Designing a nanobody for an acidic patch on a bacterial protein

How do you grip a surface crowded with negative charge? This site on the bacterial nucleoid-associated protein HMPREF9083_0280 mixes aspartates and glutamates with a few greasy side chains and a glycine loop. A binder has to repay the cost of stripping water from any polar groups it covers.

The target sequence: MFGNKAQMQNMLKKAKKMQEEMQKMQDELRQKTVDVSVGGGAVSLSMSGDKLITSLKISKDAINPDDSEMLEDLITTAVNEASKKADEMIAQGMSKVTGGLGLPGGMF

The starting nanobody: EVQLVESGGGLVQAGGSLRLSCAASGSTVSNSGVGWYRQAPGKQRVVVASISKSGSIFYSNSVKGRFTISRDNAKNTVYLQMNSLKPEDTAVYYCWLLPEPGSQYWGQGTQVTVSS

This is the structural model for those sequences.
């Protein structure tokens, strides 16, 4: 038991350091933003890594009071595209720390 | 893989007509938002006409009454009939497809040039 104690402590120290680096990277990525533009700039959106919309801009040319459906589709697409990009940013950033291991499905 | 291939562009005199076609593959036009956008030299790409996923049609004020957007679900193709063309309509015209949440697709563009 004592003969393996130093090896086990070194492994636990490395695992803890890796965990700390992963958390630090994740915190940094959550503050970074991704940008999307849908419909040639009809809807522009920025989203942080923690999935908060940090800006939303709608072109006046995209606003038609008699047809809200296309604007709804454009906004829905912008939010979903940004969410996908944010997930990819997190997964790519985290893969540099973990040596390329995949994260659970929402992080692909 | 979703691909959009535009055709039907070219040079036409003012007052003339052109019909643009956009053949889609890898996704269907029948349950998608579809549209035509254009980009004049030095300007931003702007919407010309669109059909929403539920079938509502939109035209920009500059083309209303002159252009008609349609789709043929059997041929998986979107059309833009352009009548009474003006020099101001000169632009690269892009097909646009919005088939699923989180994705949009563009064609490569087709040049339309309207001479006075």
């Amino acid at each position: 038991m004592f003969g393996n104690k130093a090896q086990m402590q070194n492994m636990l120290k490395k695992a803890k350091k890796m965990q700390e680096e992963m958390q630090k990277m994740q915190d940094e990525l959550r503050q970074k933003t991704v940008d999307v533009s849908v419909g040639g700039g009809a809807v522009s959106l920025s989203m942080s890594g923690d999935k908060l919309i940090t800006s939303l801009k709608i072109s006046k040319d995209a606003i038609n009071p008699d047809d809200s459906e296309m604007l709804e589709d454009l906004i829905t697409t912008a939010v979903n595209e940004a969410s996908k990009k944010a997930d990819e940013m997190i997964a790519q950033g985290m893969s540099k720390v973990t040596g390329g291991l995949g994260l659970p499905g929402g992080m692909f | 893989e979703v691909q959009l291939v535009e055709s039907g562009g070219g040079l036409v005199q003012a007052g003339g007509s052109l019909r643009l076609s956009c053949a889609a593959s890898g996704s269907t036009v029948s349950n998608s938002g579809v549209g035509w956008y254009r980009q004049a030299p030095g300007k931003q790409r702007v919407v010309v006409a669109s059909i929403s996923k539920s079938g509502s049609i939109f035209y920009s004020n500059s083309v209303k009454g002159r252009f008609t957007i349609s789709r043929d679900n059997a041929k998986n193709t979107v059309y833009l009939q352009m009548n009474s063309l003006k020099p101001e309509d000169t632009a690269v015209y892009y097909c646009w497809l919005l088939p699923e949440p989180g994705s949009q697709y563009w064609g490569q563009g087709t040049q339309v040039t309207v001479s006075s």

All structures and binding outcomes here come from computation, not experiment. Residues are numbered sequentially along each chain, without an antibody numbering scheme. At each step, a script makes substitutions in the best design so far.

We begin with S52R in the nanobody's CDR2 loop, where serine hydrogen-bonds to the target's Glu69. Is this predicted to improve on the starting design? No, it is a step backward. The variant finds no convincing docked position. Arginine's charge should suit the neighborhood, so its bulk may be the trouble.

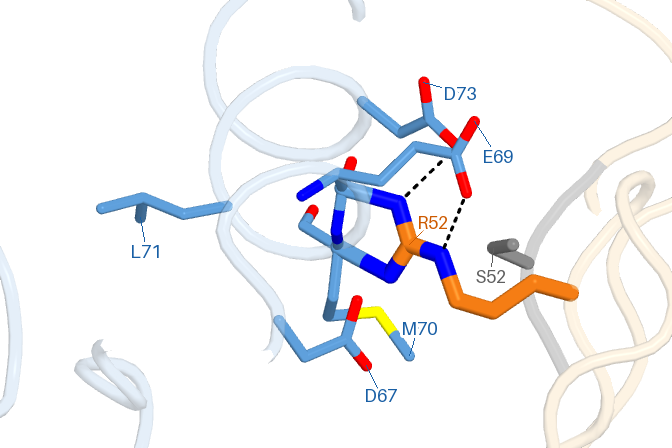
S52R near the target's Glu69, Met70 and Asp73, with the old side chain gray, the new one orange and target residues blue. In every panel, a dashed line is a polar contact in that particular model; only those that persist from model to model count as bonds in the text.

Next come F58N in CDR2 and S103P in CDR3. Phe58 rests against the target's Asn64, while Ser103 grazes its Thr77 and Glu81. What is the expected change in affinity? An increase, and both are kept. Asn58 hydrogen-bonds to the backbone of the target's Asp61, while Pro103 remains peripheral. An amide may suit this polar edge, and proline may stiffen the loop, but their effects cannot be separated.

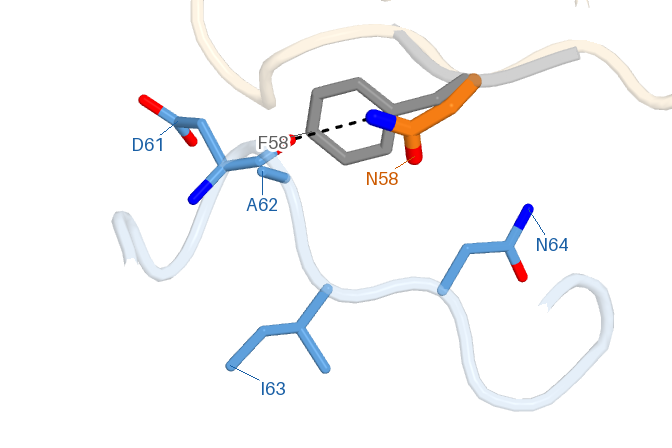
F58N near the target's Asp61 and Asn64, with the old binder laid onto the new pose.

S52D puts an acid in place of Ser52, which now touches the target's Met70. Is affinity predicted to be lost or gained? It is lost. The nanobody docks differently, with Asp52 against the target's Val38, Gly39 and Thr77. Repulsion from the acids around its former position is a plausible cause.

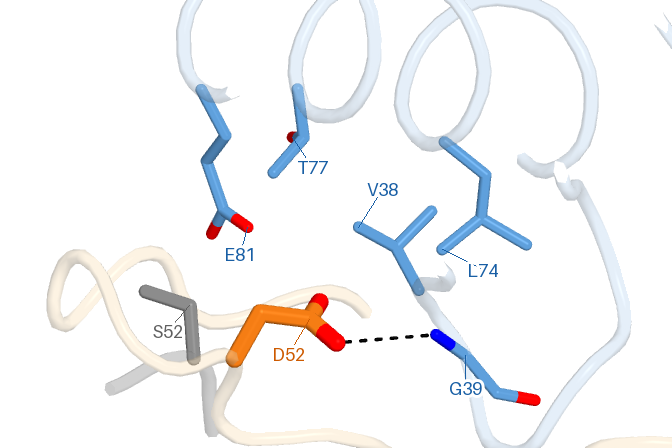
S52D near the target's Val38, Gly39 and Thr77, with the old binder laid onto the new pose.

Now S52D is combined with N58F and Q104D. Ser52 touches the target's Met70 and Asn58 bonds to its Asp61, while Gln104 in CDR3 hydrogen-bonds to its Ser37, Gly39 and Glu81. Is it true that these would impair predicted recognition? True, severely. No reliable complex emerges. S52D is already unfavorable alone, so the other substitutions cannot be judged.

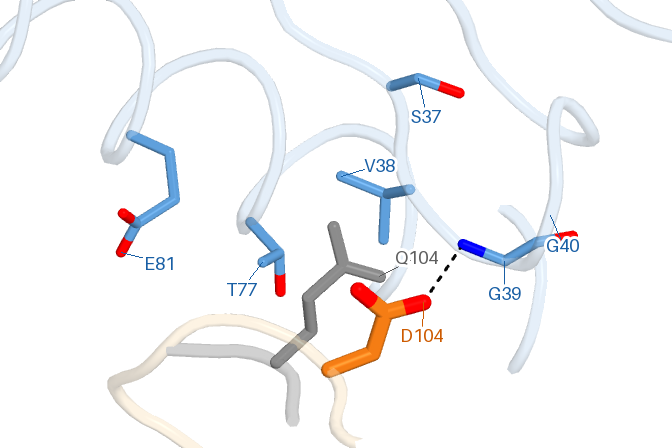
Q104D near the target's Ser37, Val38, Gly39 and Glu81.

K53H, Y59F and W96Y follow. In CDR2, Lys53 lies against the target's Glu69 and Tyr59 brushes its Asp61; in CDR3, Trp96 covers its Gly39, Met70 and Leu74. Does the modelled variant beat the best design so far? No, it falls far behind, without a dependable binding mode. Giving up both a positive charge and a broad ring could explain this, though neither is isolated.

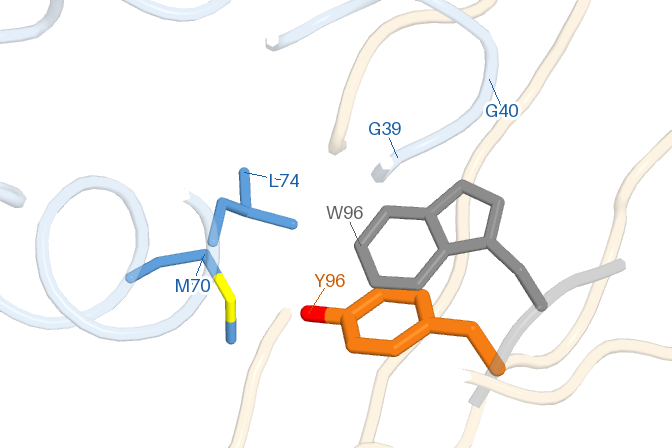
W96Y near the target's Gly39, Met70 and Leu74.

K53R alone swaps the lysine beside the target's Glu69 for another base. What should happen to computed affinity? It rises, and Arg53 is carried forward. The arginine forms salt bridges with the target's Glu69 and Asp73. Its wide guanidinium group probably spans these neighboring helical acids better than lysine's compact tip.

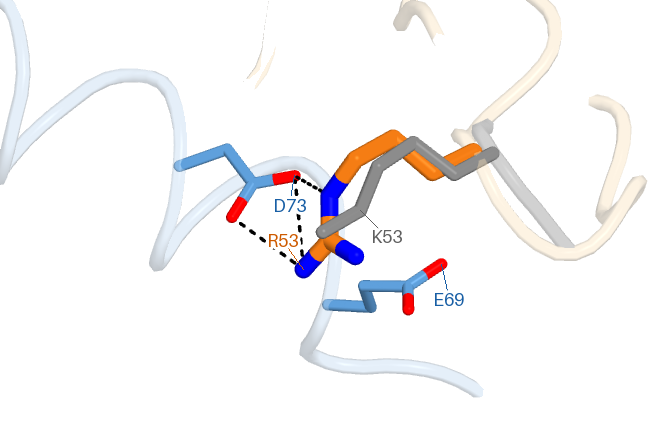
K53R beside the target's Glu69 and Asp73.

The next step joins S52D, L98M and Q104D. Ser52 bonds to the target's Glu69, Leu98 in CDR3 nestles against its Asp73, Leu74 and Thr77, and Gln104 holds the backbone around its Val38. Does predicted affinity fall or rise? It falls sharply, and no trustworthy pose remains. Added acids are again suspects, which leaves methionine's own effect unknown.

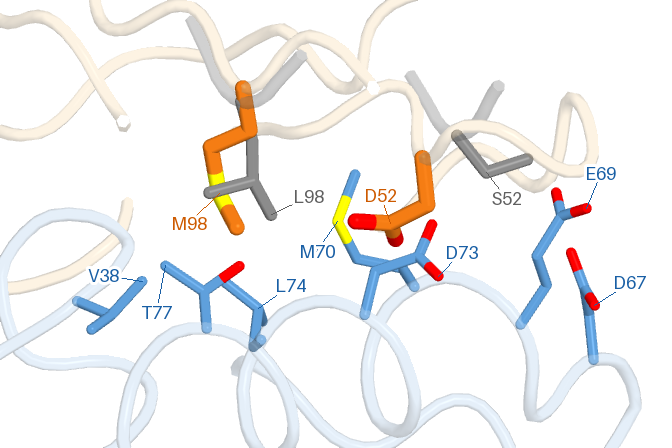
L98M and S52D near the target's Glu69, Met70, Asp73 and Leu74, with the variant laid onto the earlier design's pose.

Consider G33Q with W96F. Gly33 in CDR1 hardly reaches the target's Met70, while Trp96 spans its Gly39, Met70 and Leu74. Would recognition suffer in the model? Yes, it would. Gln33 touches Met70 and bonds to its backbone, but Phe96 retains only Gly39 and Leu74. The new contact may not compensate for a smaller ring, although either substitution could be responsible.

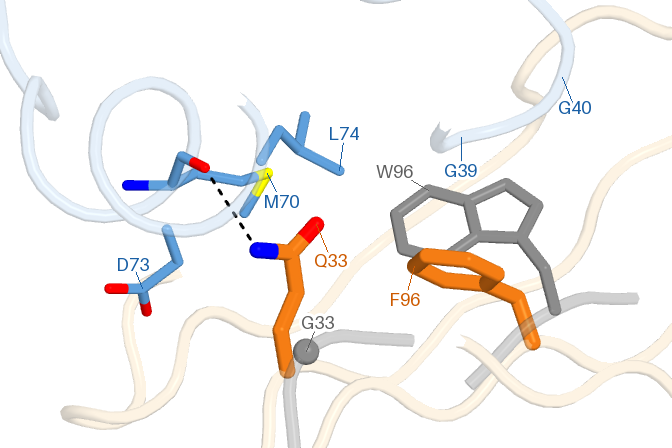
W96F and G33Q near the target's Gly39, Met70 and Leu74.

Then come S56Y, E100Q and Q104E. Ser56 in CDR2 bonds to the target's Asp67, Glu100 in CDR3 has no steady partner, and Gln104 bonds to the target's Ser37, Gly39 and Glu81. Is this a predicted improvement? Yes, and all three are kept.

Tyr56 lies across the target's Asp66 and Asp67, and Gln100 hydrogen-bonds to its Thr77 and Asp73 backbone. Glu104 keeps contact with its Val38 and Gly39, and the nanobody's framework Tyr37 gains a bond to Gly39. Removing a negative charge near Asp73 plausibly helps, but the credit belongs to the group.

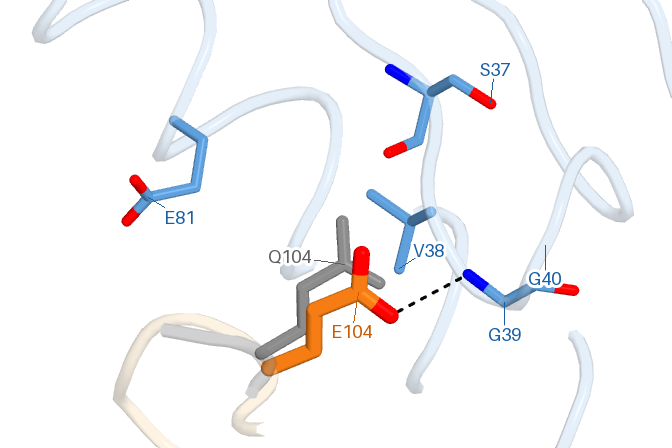
Q104E near the target's Ser37, Val38 and Gly39.

G102T adds a side chain to a CDR3 glycine whose backbone hydrogen-bonds to the target's Thr77. What change in affinity is expected? A large decrease. Thr102 makes no lasting contact with the target. Glycine probably permits a loop shape that a branched residue resists.

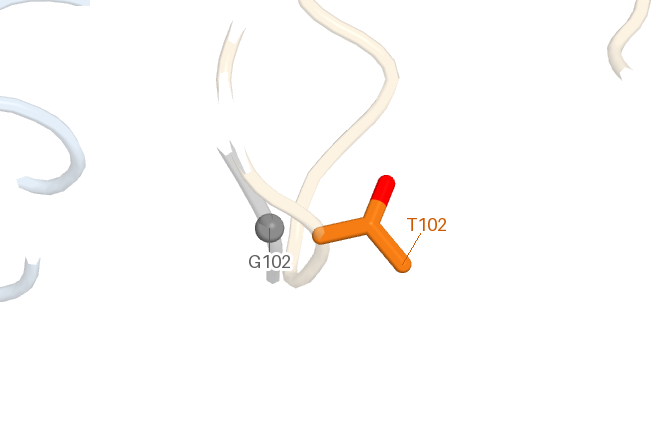
G102T, with no target residue close enough to be drawn.

Next are G33R, Y56M and W96R. Gly33 skims the target's Met70, Tyr56 covers its Asp66 and Asp67, and Trp96 meets its Gly39, Met70 and Leu74. Does the variant lose or gain predicted affinity? It loses a great deal. Arg33 forms a salt bridge with Asp67 and Met56 keeps tyrosine's partners, but Arg96 has no stable contact. Leaving the hydrophobic patch without its ring likely outweighs the new charge pair.

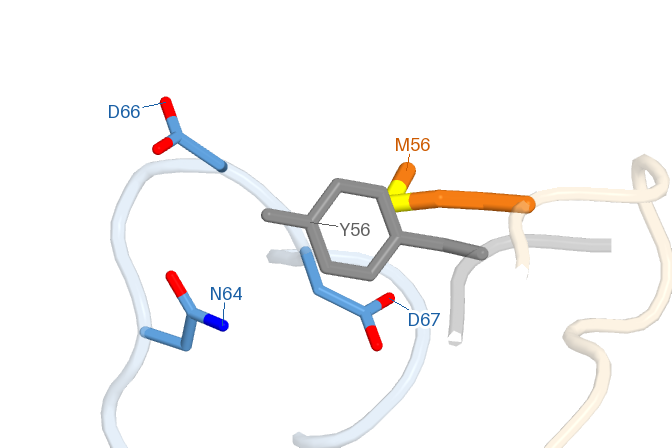
Y56M near the target's Asn64, Asp66 and Asp67.

E104R reverses the charge of the nanobody residue that touches the target's Val38 and bonds to its Gly39 backbone. Is it true that this would impair modelled recognition? True, and greatly. The variant has no credible docked arrangement. Despite the target's acidity, the partner here is backbone, which glutamine and glutamate both engage and the longer arginine may not fit against.

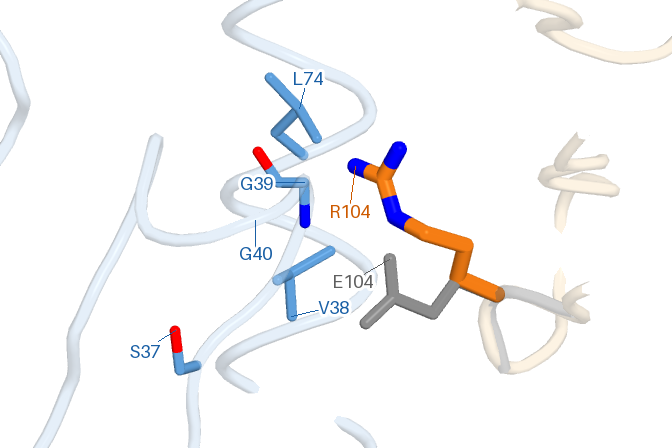
E104R near the target's Val38 and Gly39, with the variant laid onto the earlier design's pose.

Q100Y, G102N and P103F rework CDR3. Gln100 bonds to the target's Asp73 and Thr77, Gly102 bonds to Thr77, and Pro103 leans on the target's Glu81. Is the result predicted to surpass the best design so far? No, it is much worse. Tyr100 touches the target's Asp73 and Thr76, and Phe103 its Glu81 and Lys84, but the hydrogen bonds from positions 100 and 102 vanish. Replacing glycine may again distort the loop, though it is not the only change.

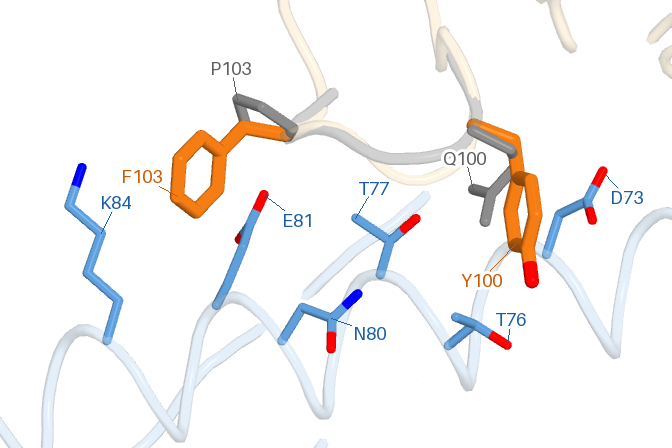
Q100Y and P103F near the target's Asp73, Thr76, Glu81 and Lys84.

Y56L puts an aliphatic side chain where the nanobody's ring rests on the target's Asp66 and Asp67. What is the expected effect on affinity? A decrease. Leu56 reaches only Asp67. Tyrosine's broad face and polar tip probably suit this acidic loop better than a shorter, wholly greasy group.

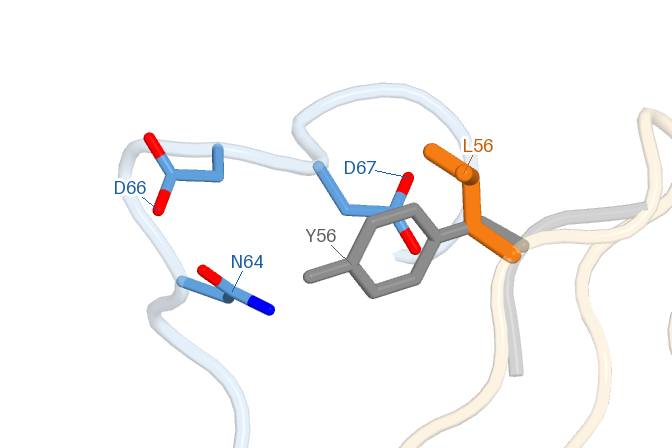
Y56L near the target's Asp66 and Asp67.

R53K returns lysine to the position where arginine bridges the target's Glu69 and Asp73. Is computed affinity lost or gained? It is lost, by a wide margin. Lys53 keeps a salt bridge only with Asp73, and the nanobody's Tyr37 slips from the target's Gly39 to Gly40. Arginine's hold on both acids seems to steady the wider interface.

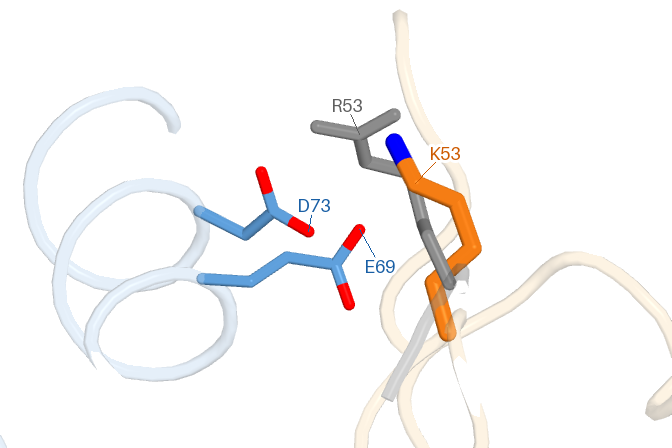
R53K beside the target's Glu69 and Asp73.

Another step combines G33N, Y56R and W96V. Gly33 sits just within reach of the target's Met70, Tyr56 meets its Asp66 and Asp67, and Trp96 covers its Gly39, Met70 and Leu74. Would predicted recognition be impaired? Yes, badly. Asn33 bonds to the target's Asp73 and Arg56 to the Asp66 backbone, but Val96 has no steady contact. Added polar bonds again appear unable to replace tryptophan's coverage.

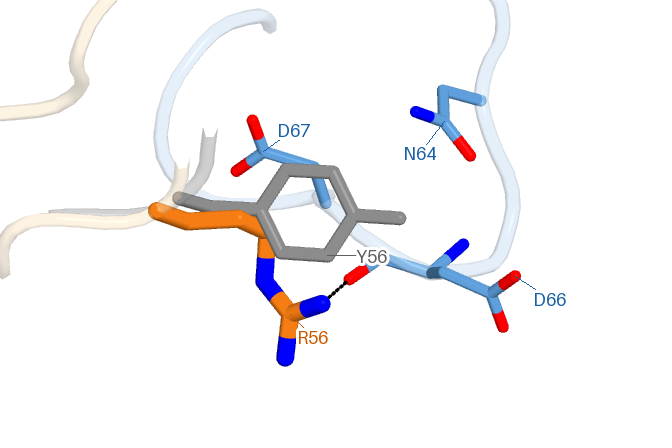
Y56R near the target's Asn64, Asp66 and Asp67.

The best design overall carries K53R, S56Y, F58N, E100Q, S103P and Q104E. It is predicted to bind far better than the starting nanobody, with a confidently modelled interface.

Its sequence: EVQLVESGGGLVQAGGSLRLSCAASGSTVSNSGVGWYRQAPGKQRVVVASISRSGYINYSNSVKGRFTISRDNAKNTVYLQMNSLKPEDTAVYYCWLLPQPGPEYWGQGTQVTVSS

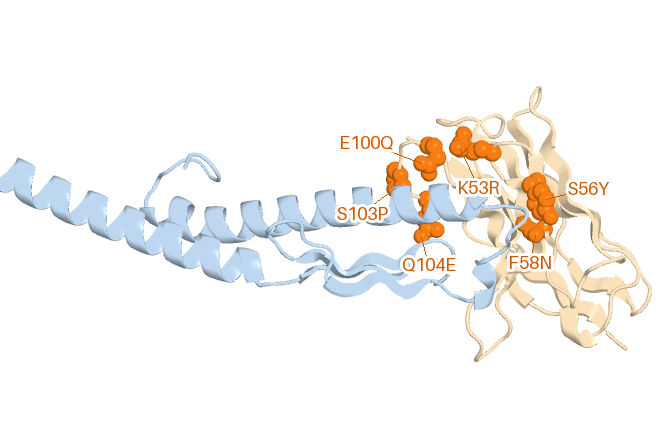
The final complex, with the target pale blue, the binder pale orange and side chains that differ from the start as orange spheres.

So what does this target want? In CDR2, the predictions favor arginine at 53 to span the target's Glu69 and Asp73, flanked by small serines at 52 and 54 that hydrogen-bond to Glu69. Along the target's acidic loop, they favor tyrosine over leucine at 56, beside an Asn58 that ends up bonding to the target's Asn64 and Asp67.

In CDR3, the favored arrangement puts Trp96 and Leu98 over the target's hydrophobic patch around Met70 and Leu74. Every variant lacking that tryptophan fares worse, though each carries other substitutions too. A neutral amide at 100 and a glycine at 102 supply hydrogen bonds to the target's Thr77, while Pro103 rests by its Glu81. Glutamate or glutamine at 104 engages the target's Gly39 backbone, as does framework Tyr37.

The predictions argue against arginine or aspartate at 52, replacing Gly102, and arginine at 104. Even on this acidic surface, they favor positive charge where it fits and reaches a carboxylate, with hydrophobic cover and backbone hydrogen bonds holding the rest.